# Mutating a minibinder against a ribonuclease P protein

The starting design is an 81-residue minibinder that rests two helices against the ribonuclease P protein component of an Anaerolineae bacterium. All structures and binding outcomes here are computed rather than measured.

Target sequence: MLDRPLRLRRDADFARVRSLGKQWRHPLLTLAYAPNALDHNRYGFVTTRRLGNAVTRNRAKRLMREIIRLAHSRLQTGLDIVLIARQELIEQPFQIIQAAIHSLLSRAHLWVEGIEPK

Starting design: MSKVERLKAELRKVRKRLREVDRKLKKVREALKKSSSEEERRELKRIKKELEKETVNLQFEEIEVEMELDKEEARVAAAAR

Predicted structure:
């Protein structure tokens, strides 16, 4: 049985990630993260209305969630992580979005087996 | 002016700025493709980094304004019932 990651739900948590966090840009999406005081990660998956109608935006969020669900157990813990879709993500297939998210996670040194020195 | 109208105006302003920064990034990327001067390339890369940072900040601003707009629209709708 696999635990599901918790989602960021509160405006204050989102603002905290913006204020305190580090940010990484990819043509398809932006990643931002900040430490939290928890023993687990929380994830925010964000689209804005200009990216499309509700069906389109919900599909993008669903794809990003599934990619993180598959990667979740390999990520460092204690982080609030926000993924923000860009327009270029909306029509992309799963594998392309997954490669983009993996690239961001690597550049941010968030893998447990990662190469980030202390 | 209502809070909804003010937030919509703010959102339009942020989106306009995003388009402006995206246009500048496109020009910088094209200039980098054509440049052979190391001095020019270094300056263009510096400008590119600044514009990319501004893009991320504007994305966050768009999200925050839109979240506030969503909350205000919901509050107004609830009050109208």
């Amino acid at each position: 049985m696999l635990d599901r990651p918790l989602r960021l739900r509160r405006d204050a948590d989102f603002a905290r990630v913006r204020s305190l966090g580090k940010q990484w840009r990819h043509p398809l999406l932006t990643l931002a993260y900040a430490p939290n005081a928890l023993d687990h990660n929380r994830y925010g998956f964000v689209t804005t209305r200009r990216l499309g109608n509700a069906v389109t935006r919900n599909r993008a969020k669903r794809l990003m969630r599934e990619i993180i669900r598959l990667a979740h157990s390999r990520l460092q813990t204690g982080l609030d992580i926000v993924l923000i879709a860009r327009q270029e993500l909306i029509e992309q297939p799963f594998q392309i979005i997954q490669a983009a998210i993996h690239s961001l996670l690597s550049r941010a040194h968030l893998w447990v087996e990662g190469i980030e020195p202390k | 002016m209502s809070k909804v109208e003010r937030l919509k105006a703010e959102l339009r302003k942020v989106r306009k700025r995003l388009r402006e920064v995206d246009r500048k990034l496109k020009k910088v990327r094209e200039a980098l493709k054509k440049s052979s001067s190391e001095e020019e390339r270094r300056e263009l890369k510096r400008i590119k980094k600044e514009l990319e940072k501004e893009t991320v900040n504007l994305q966050f601003e768009e999200i925050e304004v839109e979240m506030e707009l969503d909350k205000e629209e919901a509050r107004v709708a609830a009050a109208a019932r």

The binder's second helix makes most of the contacts. Its Phe60 and Ile63 cover a patch formed by target Phe14, Ala32, Val46 and Ile84. Binder Glu52, Glu62 and Glu64 form salt bridges with target Arg25, Arg50 and Arg18, respectively, while Asp70 and Glu73 pair with target Arg49. On the first helix, Arg15 lies against target Arg50, and Arg29 is near target Arg25.

This design is the first lead, and each variant is built on and compared with the current lead. Residues belong to the binder unless marked as the target's.

## Gln59Tyr + Glu62Ala + Glu66Ser

Problem: Is this binder improved by Gln59Tyr + Glu62Ala + Glu66Ser?

Solution: It appears not; predicted binding worsens sharply, and the variant cannot be placed reliably. In the lead, Gln59 hydrogen-bonds to target Thr30, Glu62 engages target Thr48 and Arg50, and Glu66 hydrogen-bonds to the backbone of target Arg49. Disrupting this polar network probably explains the loss.

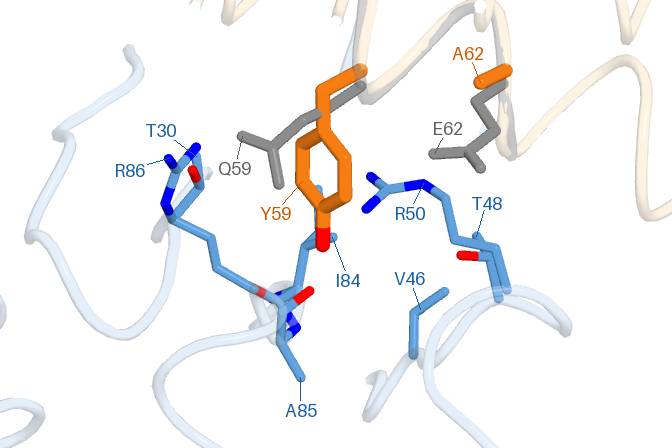
Gln59Tyr + Glu62Ala laid onto the earlier pose near target Thr30, Thr48 and Arg50, with old side chains gray, new ones orange and target residues blue. In every panel, a dashed line is a polar contact in that particular model; some don't hold up in repeat predictions, and the text doesn't count them.

## Glu61Asp + Ile63Phe + Glu64Leu + Glu73Trp

Problem: Should we worry that Glu61Asp + Ile63Phe + Glu64Leu + Glu73Trp might wreck binding?

Solution: No, it seems to leave predicted binding alone. Leu64 trades a salt bridge with target Arg18 for packing against target Asp11, Phe14 and Ala15, while Asp61 picks up that arginine. Phe63 loses touch with target Ile84, and Trp73 gives up the bridge to target Arg49. Gains and losses may cancel, and the lead stands.

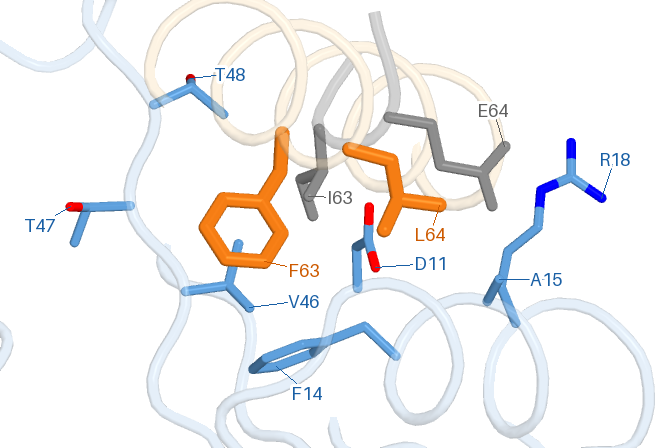
Ile63Phe + Glu64Leu beside target Asp11, Phe14, Ala15, Arg18 and Val46.

## Asn57Trp + Phe60Asp + Met67Tyr

Problem: Which direction does affinity move with Asn57Trp + Phe60Asp + Met67Tyr?

Solution: Steeply downward, by prediction, with no dependable binding position. The lead's Asn57 contacts target Arg18, Met67 rests on target Asp11, and Phe60 covers the hydrophobic patch. Burying a charged aspartate there is a likely cost, although the two new aromatic residues could contribute.

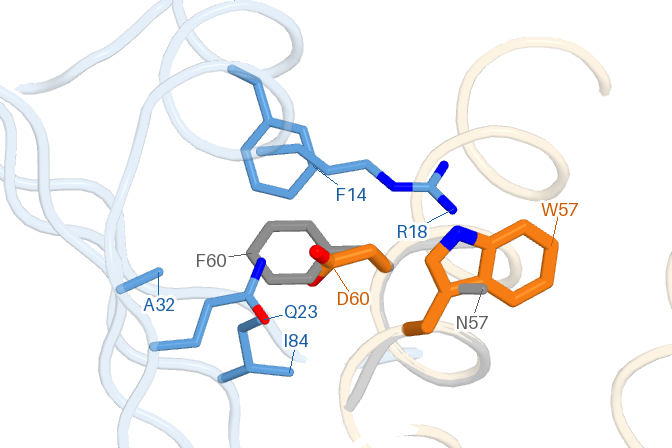
Phe60Asp + Asn57Trp laid onto the earlier pose near target Phe14, Arg18, Ala32 and Ile84.

## Arg15Trp

Problem: Can you tell how binding shifts, if at all, with Arg15Trp?

Solution: It is predicted to shift upward. Arg15 holds a positive charge against target Arg50. Tryptophan keeps the packing, presumably relieving repulsion and offering a broad ring that suits arginine. Leu69 also gains contact with target Arg49. This variant becomes the current lead.

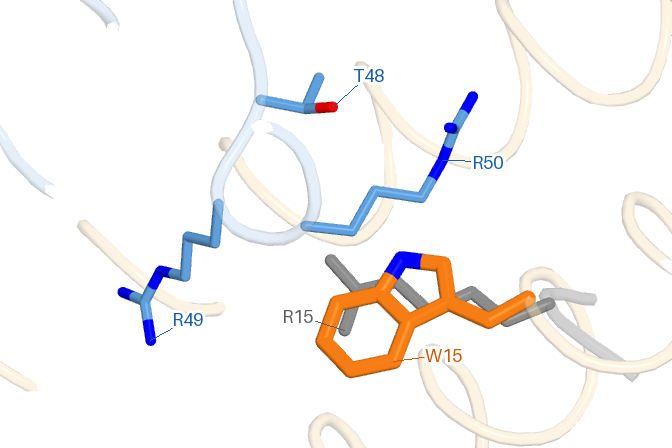
Arg15Trp beside target Thr48, Arg49 and Arg50.

## Asn57Ala + Asp70Leu + Lys71Ile

Problem: Does Asn57Ala + Asp70Leu + Lys71Ile improve this binder?

Solution: It appears not; computed binding is much weaker. The hydrogen bond from Asn57 to target Arg18 disappears, as do the salt bridges from Asp70 to target Arg49 and from Lys71 to target Asp11. The nonpolar replacements make almost no contact, so apparently nothing repays those losses.

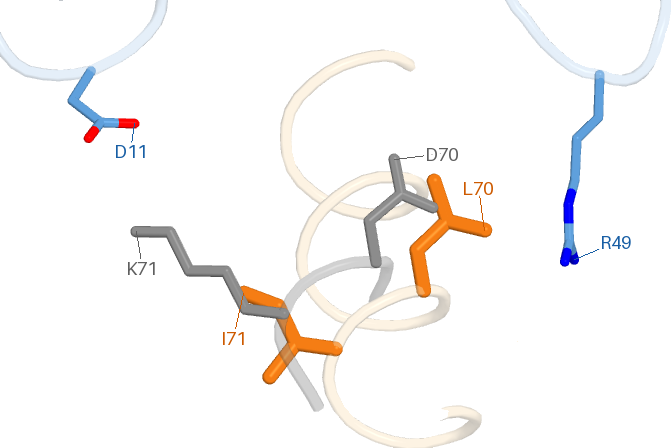
Asp70Leu + Lys71Ile beside target Asp11 and Arg49.

## Asn57Ser

Problem: Is there reason to fear that Asn57Ser will wreck binding?

Solution: No, modelled binding stays about the same, and the lead is unchanged. The shorter serine only grazes target Arg18, so the asparagine's hydrogen bond seems dispensable. This suggests that the lost salt bridges matter more in the previous variant.

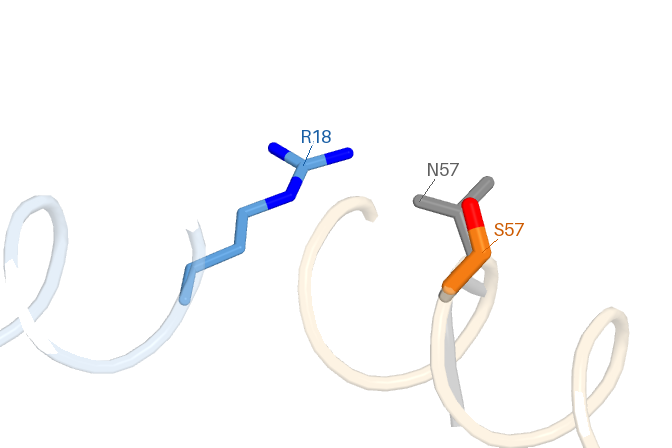
Asn57Ser beside target Arg18.

## Phe60Asn

Problem: Which way does affinity move with Phe60Asn?

Solution: Downward, by a large predicted margin. Asparagine still touches target Arg18 and even hydrogen-bonds to it, but the ring's contacts with target Ala32 and Ile84 vanish. This single mutation suggests that a polar bond cannot replace hydrophobic coverage at position 60.

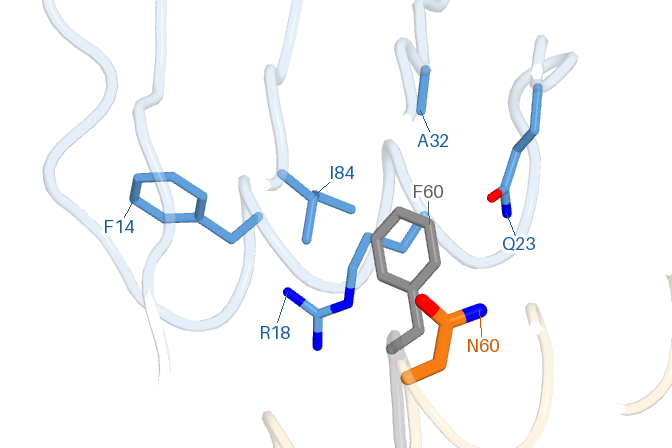
Phe60Asn among target Phe14, Arg18, Ala32 and Ile84.

## Glu62Gln

Problem: How does binding shift, if at all, with Glu62Gln?

Solution: It shifts far downward in the prediction. Glutamine keeps the hydrogen bond and packing with target Thr48 but loses both the salt bridge and packing with target Arg50. Because the two side chains have nearly the same shape, the negative charge is probably what counts.

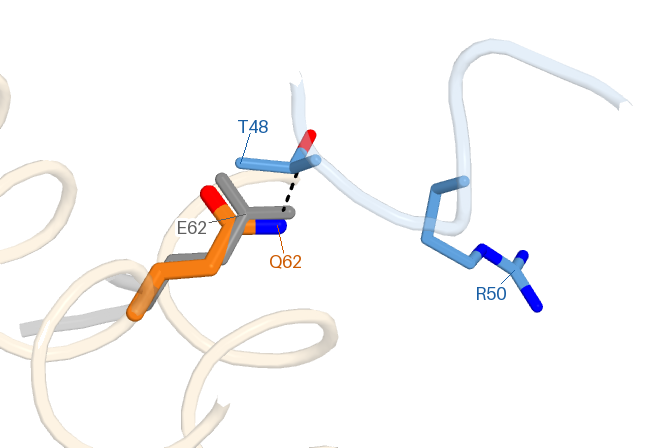
Glu62Gln beside target Thr48 and Arg50.

## Glu52Asp + Thr55Phe + Glu61Asp

Problem: Is this binder improved by Glu52Asp + Thr55Phe + Glu61Asp?

Solution: It appears so; predicted binding strengthens. Asp52 preserves the salt bridge with target Arg25, and Asp61 forms one with target Arg18, which Glu61 hardly reaches. Where threonine touches target Arg25, Phe55 lies against target Arg86. Either new contact could help, and all three mutations enter the current lead.

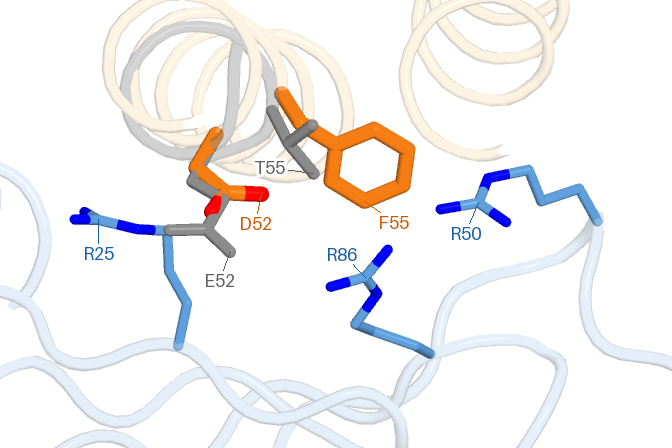
Glu52Asp + Thr55Phe beside target Arg25, Arg50 and Arg86.

## Asp52Leu + Phe55Leu + Glu66Lys + Lys71Leu

Problem: Should we be concerned that Asp52Leu + Phe55Leu + Glu66Lys + Lys71Leu might ruin binding?

Solution: Yes, binding is predicted to worsen greatly, and no trustworthy arrangement emerges. The variant removes the charges that pair with target Arg25 and Asp11, along with the ring on target Arg86. Lys66 would also bring positive charge toward target Arg49. Their separate costs are unknown.

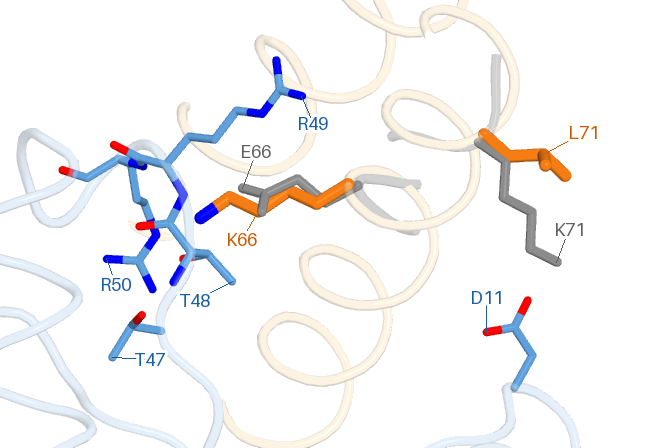
Glu66Lys + Lys71Leu laid onto the earlier pose near target Asp11, Thr48 and Arg49.

## Met67Phe

Problem: In which direction does Met67Phe move affinity?

Solution: Nowhere; predicted affinity roughly stays put. Phenylalanine keeps methionine's contacts with target Asp11 and Phe14 and adds target Arg10. The extra contact brings no evident benefit, so the lead retains Met67.

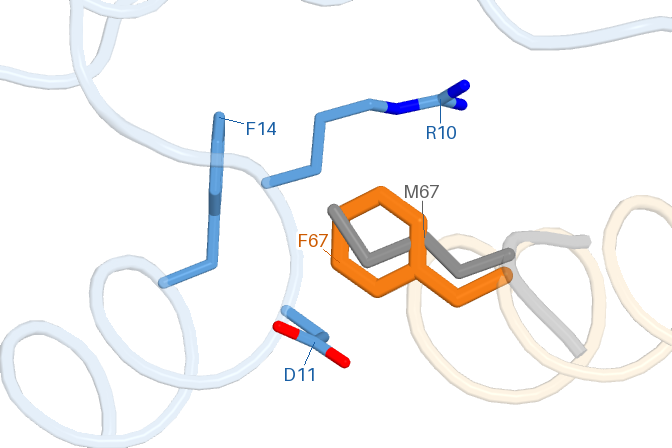
Met67Phe beside target Arg10, Asp11 and Phe14.

## Trp15Arg + Asp52Glu + Phe55Thr

Problem: Could you say how binding shifts, if at all, with Trp15Arg + Asp52Glu + Phe55Thr?

Solution: Computed binding shifts downward. These reversions put Arg15 back against the like charge of target Arg50 and remove the ring from target Arg86, while Glu52 touches target Arg25 without a salt bridge. Asp61 remains, so it apparently cannot sustain the lead's advantage alone.

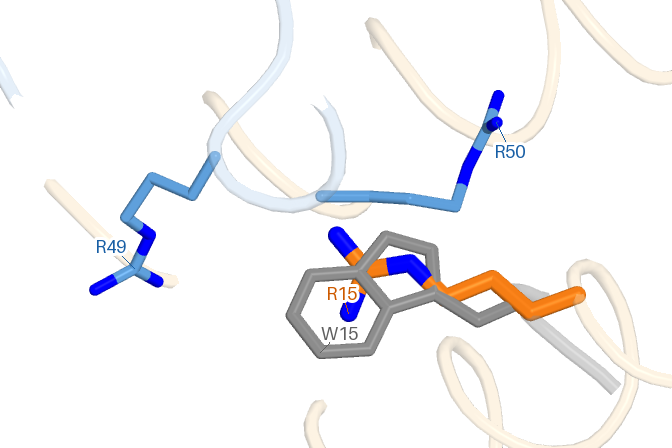
Trp15Arg beside target Arg49 and Arg50.

## Asp52Asn + Val56Asn + Glu62Ala + Glu64Tyr

Problem: Does Asp52Asn + Val56Asn + Glu62Ala + Glu64Tyr make a better binder?

Solution: It appears not; predicted binding falls heavily, leaving the binder's placement uncertain. The acidic partners of target Arg25, Arg50 and Arg18 all go, and a polar residue replaces the valine against target Gln23, Arg25 and Thr30. Judging by Glu62Gln, losing the charge at position 62 could account for much of this.

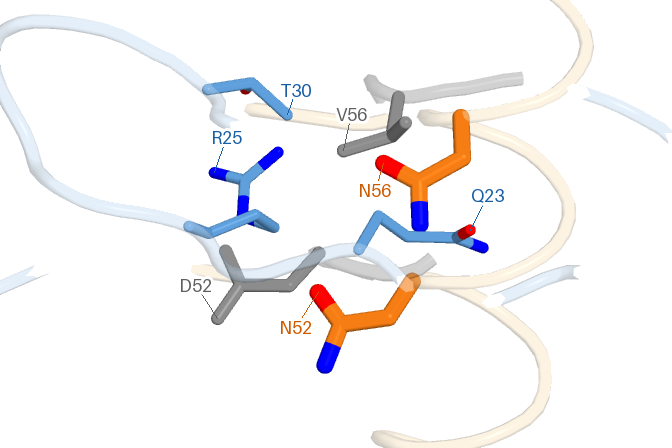
Val56Asn + Asp52Asn laid onto the earlier pose near target Gln23, Arg25 and Thr30.

## Leu25Ile + Arg29Val + Glu30Arg + Gln59Glu

Problem: Should we worry that Leu25Ile + Arg29Val + Glu30Arg + Gln59Glu might spoil binding?

Solution: No, it is expected to enhance it. Ile25 gains contact with target Arg25, which also forms a new salt bridge with Asp22. Glu59 keeps glutamine's hydrogen bond to target Thr30 and packing against target Ile84, and its charge may suit the arginine-rich surroundings. Positions 29 and 30 make no lasting contact before or after. No mutation can be credited alone, and all four join the current lead.

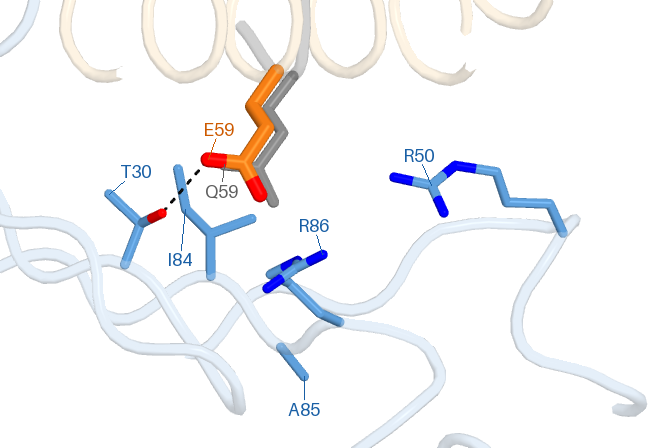
Gln59Glu among target Thr30, Arg50, Ile84 and Arg86.

## Phe55Leu + Phe60Ser + Lys71Asp

Problem: Where does affinity go with Phe55Leu + Phe60Ser + Lys71Asp?

Solution: Sharply downward, as modelled. Leu55 largely loses the ring's contacts with target Arg25 and Arg86, Ser60 abandons target Ala32 and Ile84, and Asp71 faces target Asp11 with a like charge. New salt bridges from Glu59 to target Arg86 and from Glu66 to target Arg49 apparently cannot compensate.

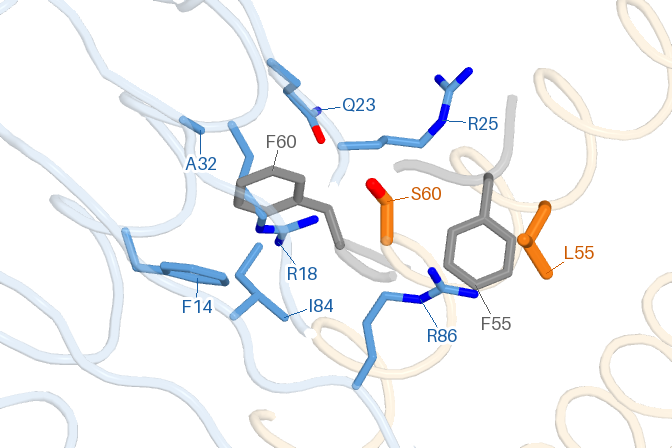
Phe60Ser + Phe55Leu among target Arg18, Arg25, Ala32, Ile84 and Arg86.

## Ile25Tyr + Lys26Glu + Glu59Lys + Phe60Gln

Problem: Can you tell how binding shifts, if at all, with Ile25Tyr + Lys26Glu + Glu59Lys + Phe60Gln?

Solution: It is predicted to shift far downward, without a reliable bound structure. In the lead, Ile25 meets target Arg25 and Lys26 only brushes target Glu88. The likelier trouble lies in the second helix, where position 60 again turns polar and Lys59 replaces the partner of target Thr30 with a positive charge.

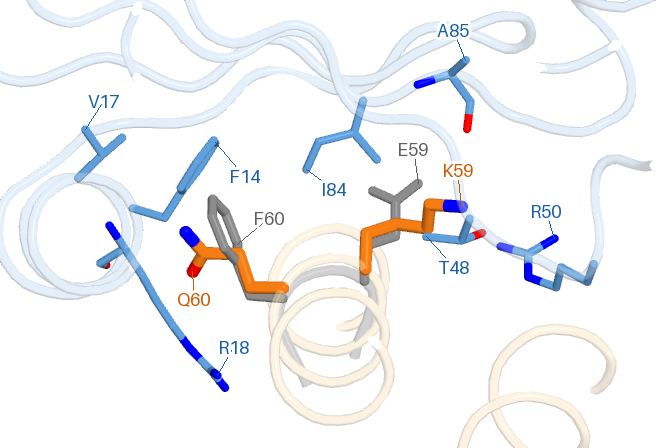
Phe60Gln + Glu59Lys laid onto the earlier pose near target Phe14, Arg18, Arg50 and Ile84.

## Phe55Arg + Glu64Asn + Glu66Arg

Problem: Is this binder improved by Phe55Arg + Glu64Asn + Glu66Arg?

Solution: It appears not; predicted binding is far weaker. Arg55 presses a like charge against target Arg86, Asn64 loses the salt bridge with target Arg18, and Arg66 lets go of target Thr48 and Arg49. Each mutation makes the binder more positive, which probably suits this surface poorly.

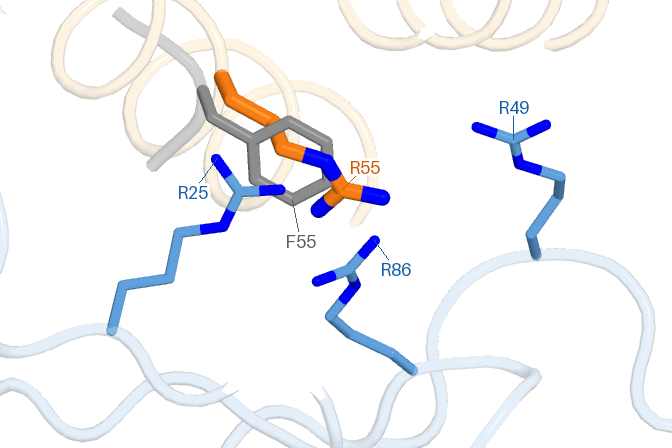
Phe55Arg beside target Arg25, Arg49 and Arg86.

## The final design and what the target wants

The best design carries Arg15Trp + Leu25Ile + Arg29Val + Glu30Arg + Glu52Asp + Thr55Phe + Gln59Glu + Glu61Asp. It is predicted to bind far better than the start, with a confidently modelled interface.

Final design: MSKVERLKAELRKVWKRLREVDRKIKKVVRALKKSSSEEERRELKRIKKELDKEFVNLEFDEIEVEMELDKEEARVAAAAR

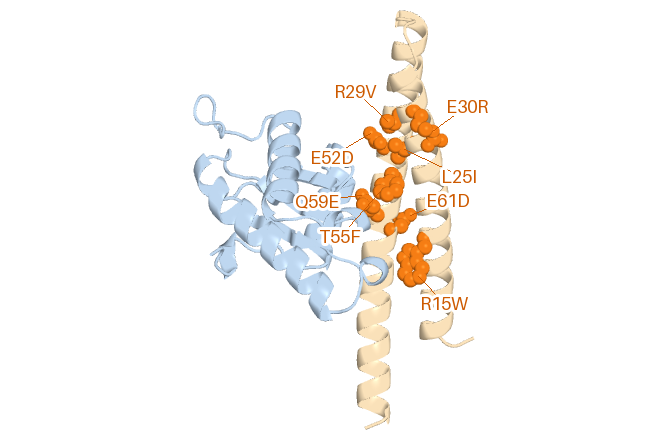
The whole final complex, with the target pale blue, the binder pale orange and side chains that differ from the start as orange spheres.

The predictions favor a hydrophobic center surrounded by partners for the target's arginines. Single mutations give the clearest evidence: they support Phe60 over target Ala32 and Ile84, a negative charge at position 62 for target Arg50, and tryptophan in place of arginine at position 15.

Grouped mutations suggest an aromatic ring at position 55 against target Arg25 and Arg86, acidic residues at 52, 59, 61, 64, 66 and 70, and Lys71 opposite target Asp11. Position 57 tolerates serine and position 67 phenylalanine, with no predicted gain.

The predictions disfavor polar residues at position 60, replacing salt bridges with side chains that make no new contact, and putting like charges face to face, especially positive ones beside the target's arginines.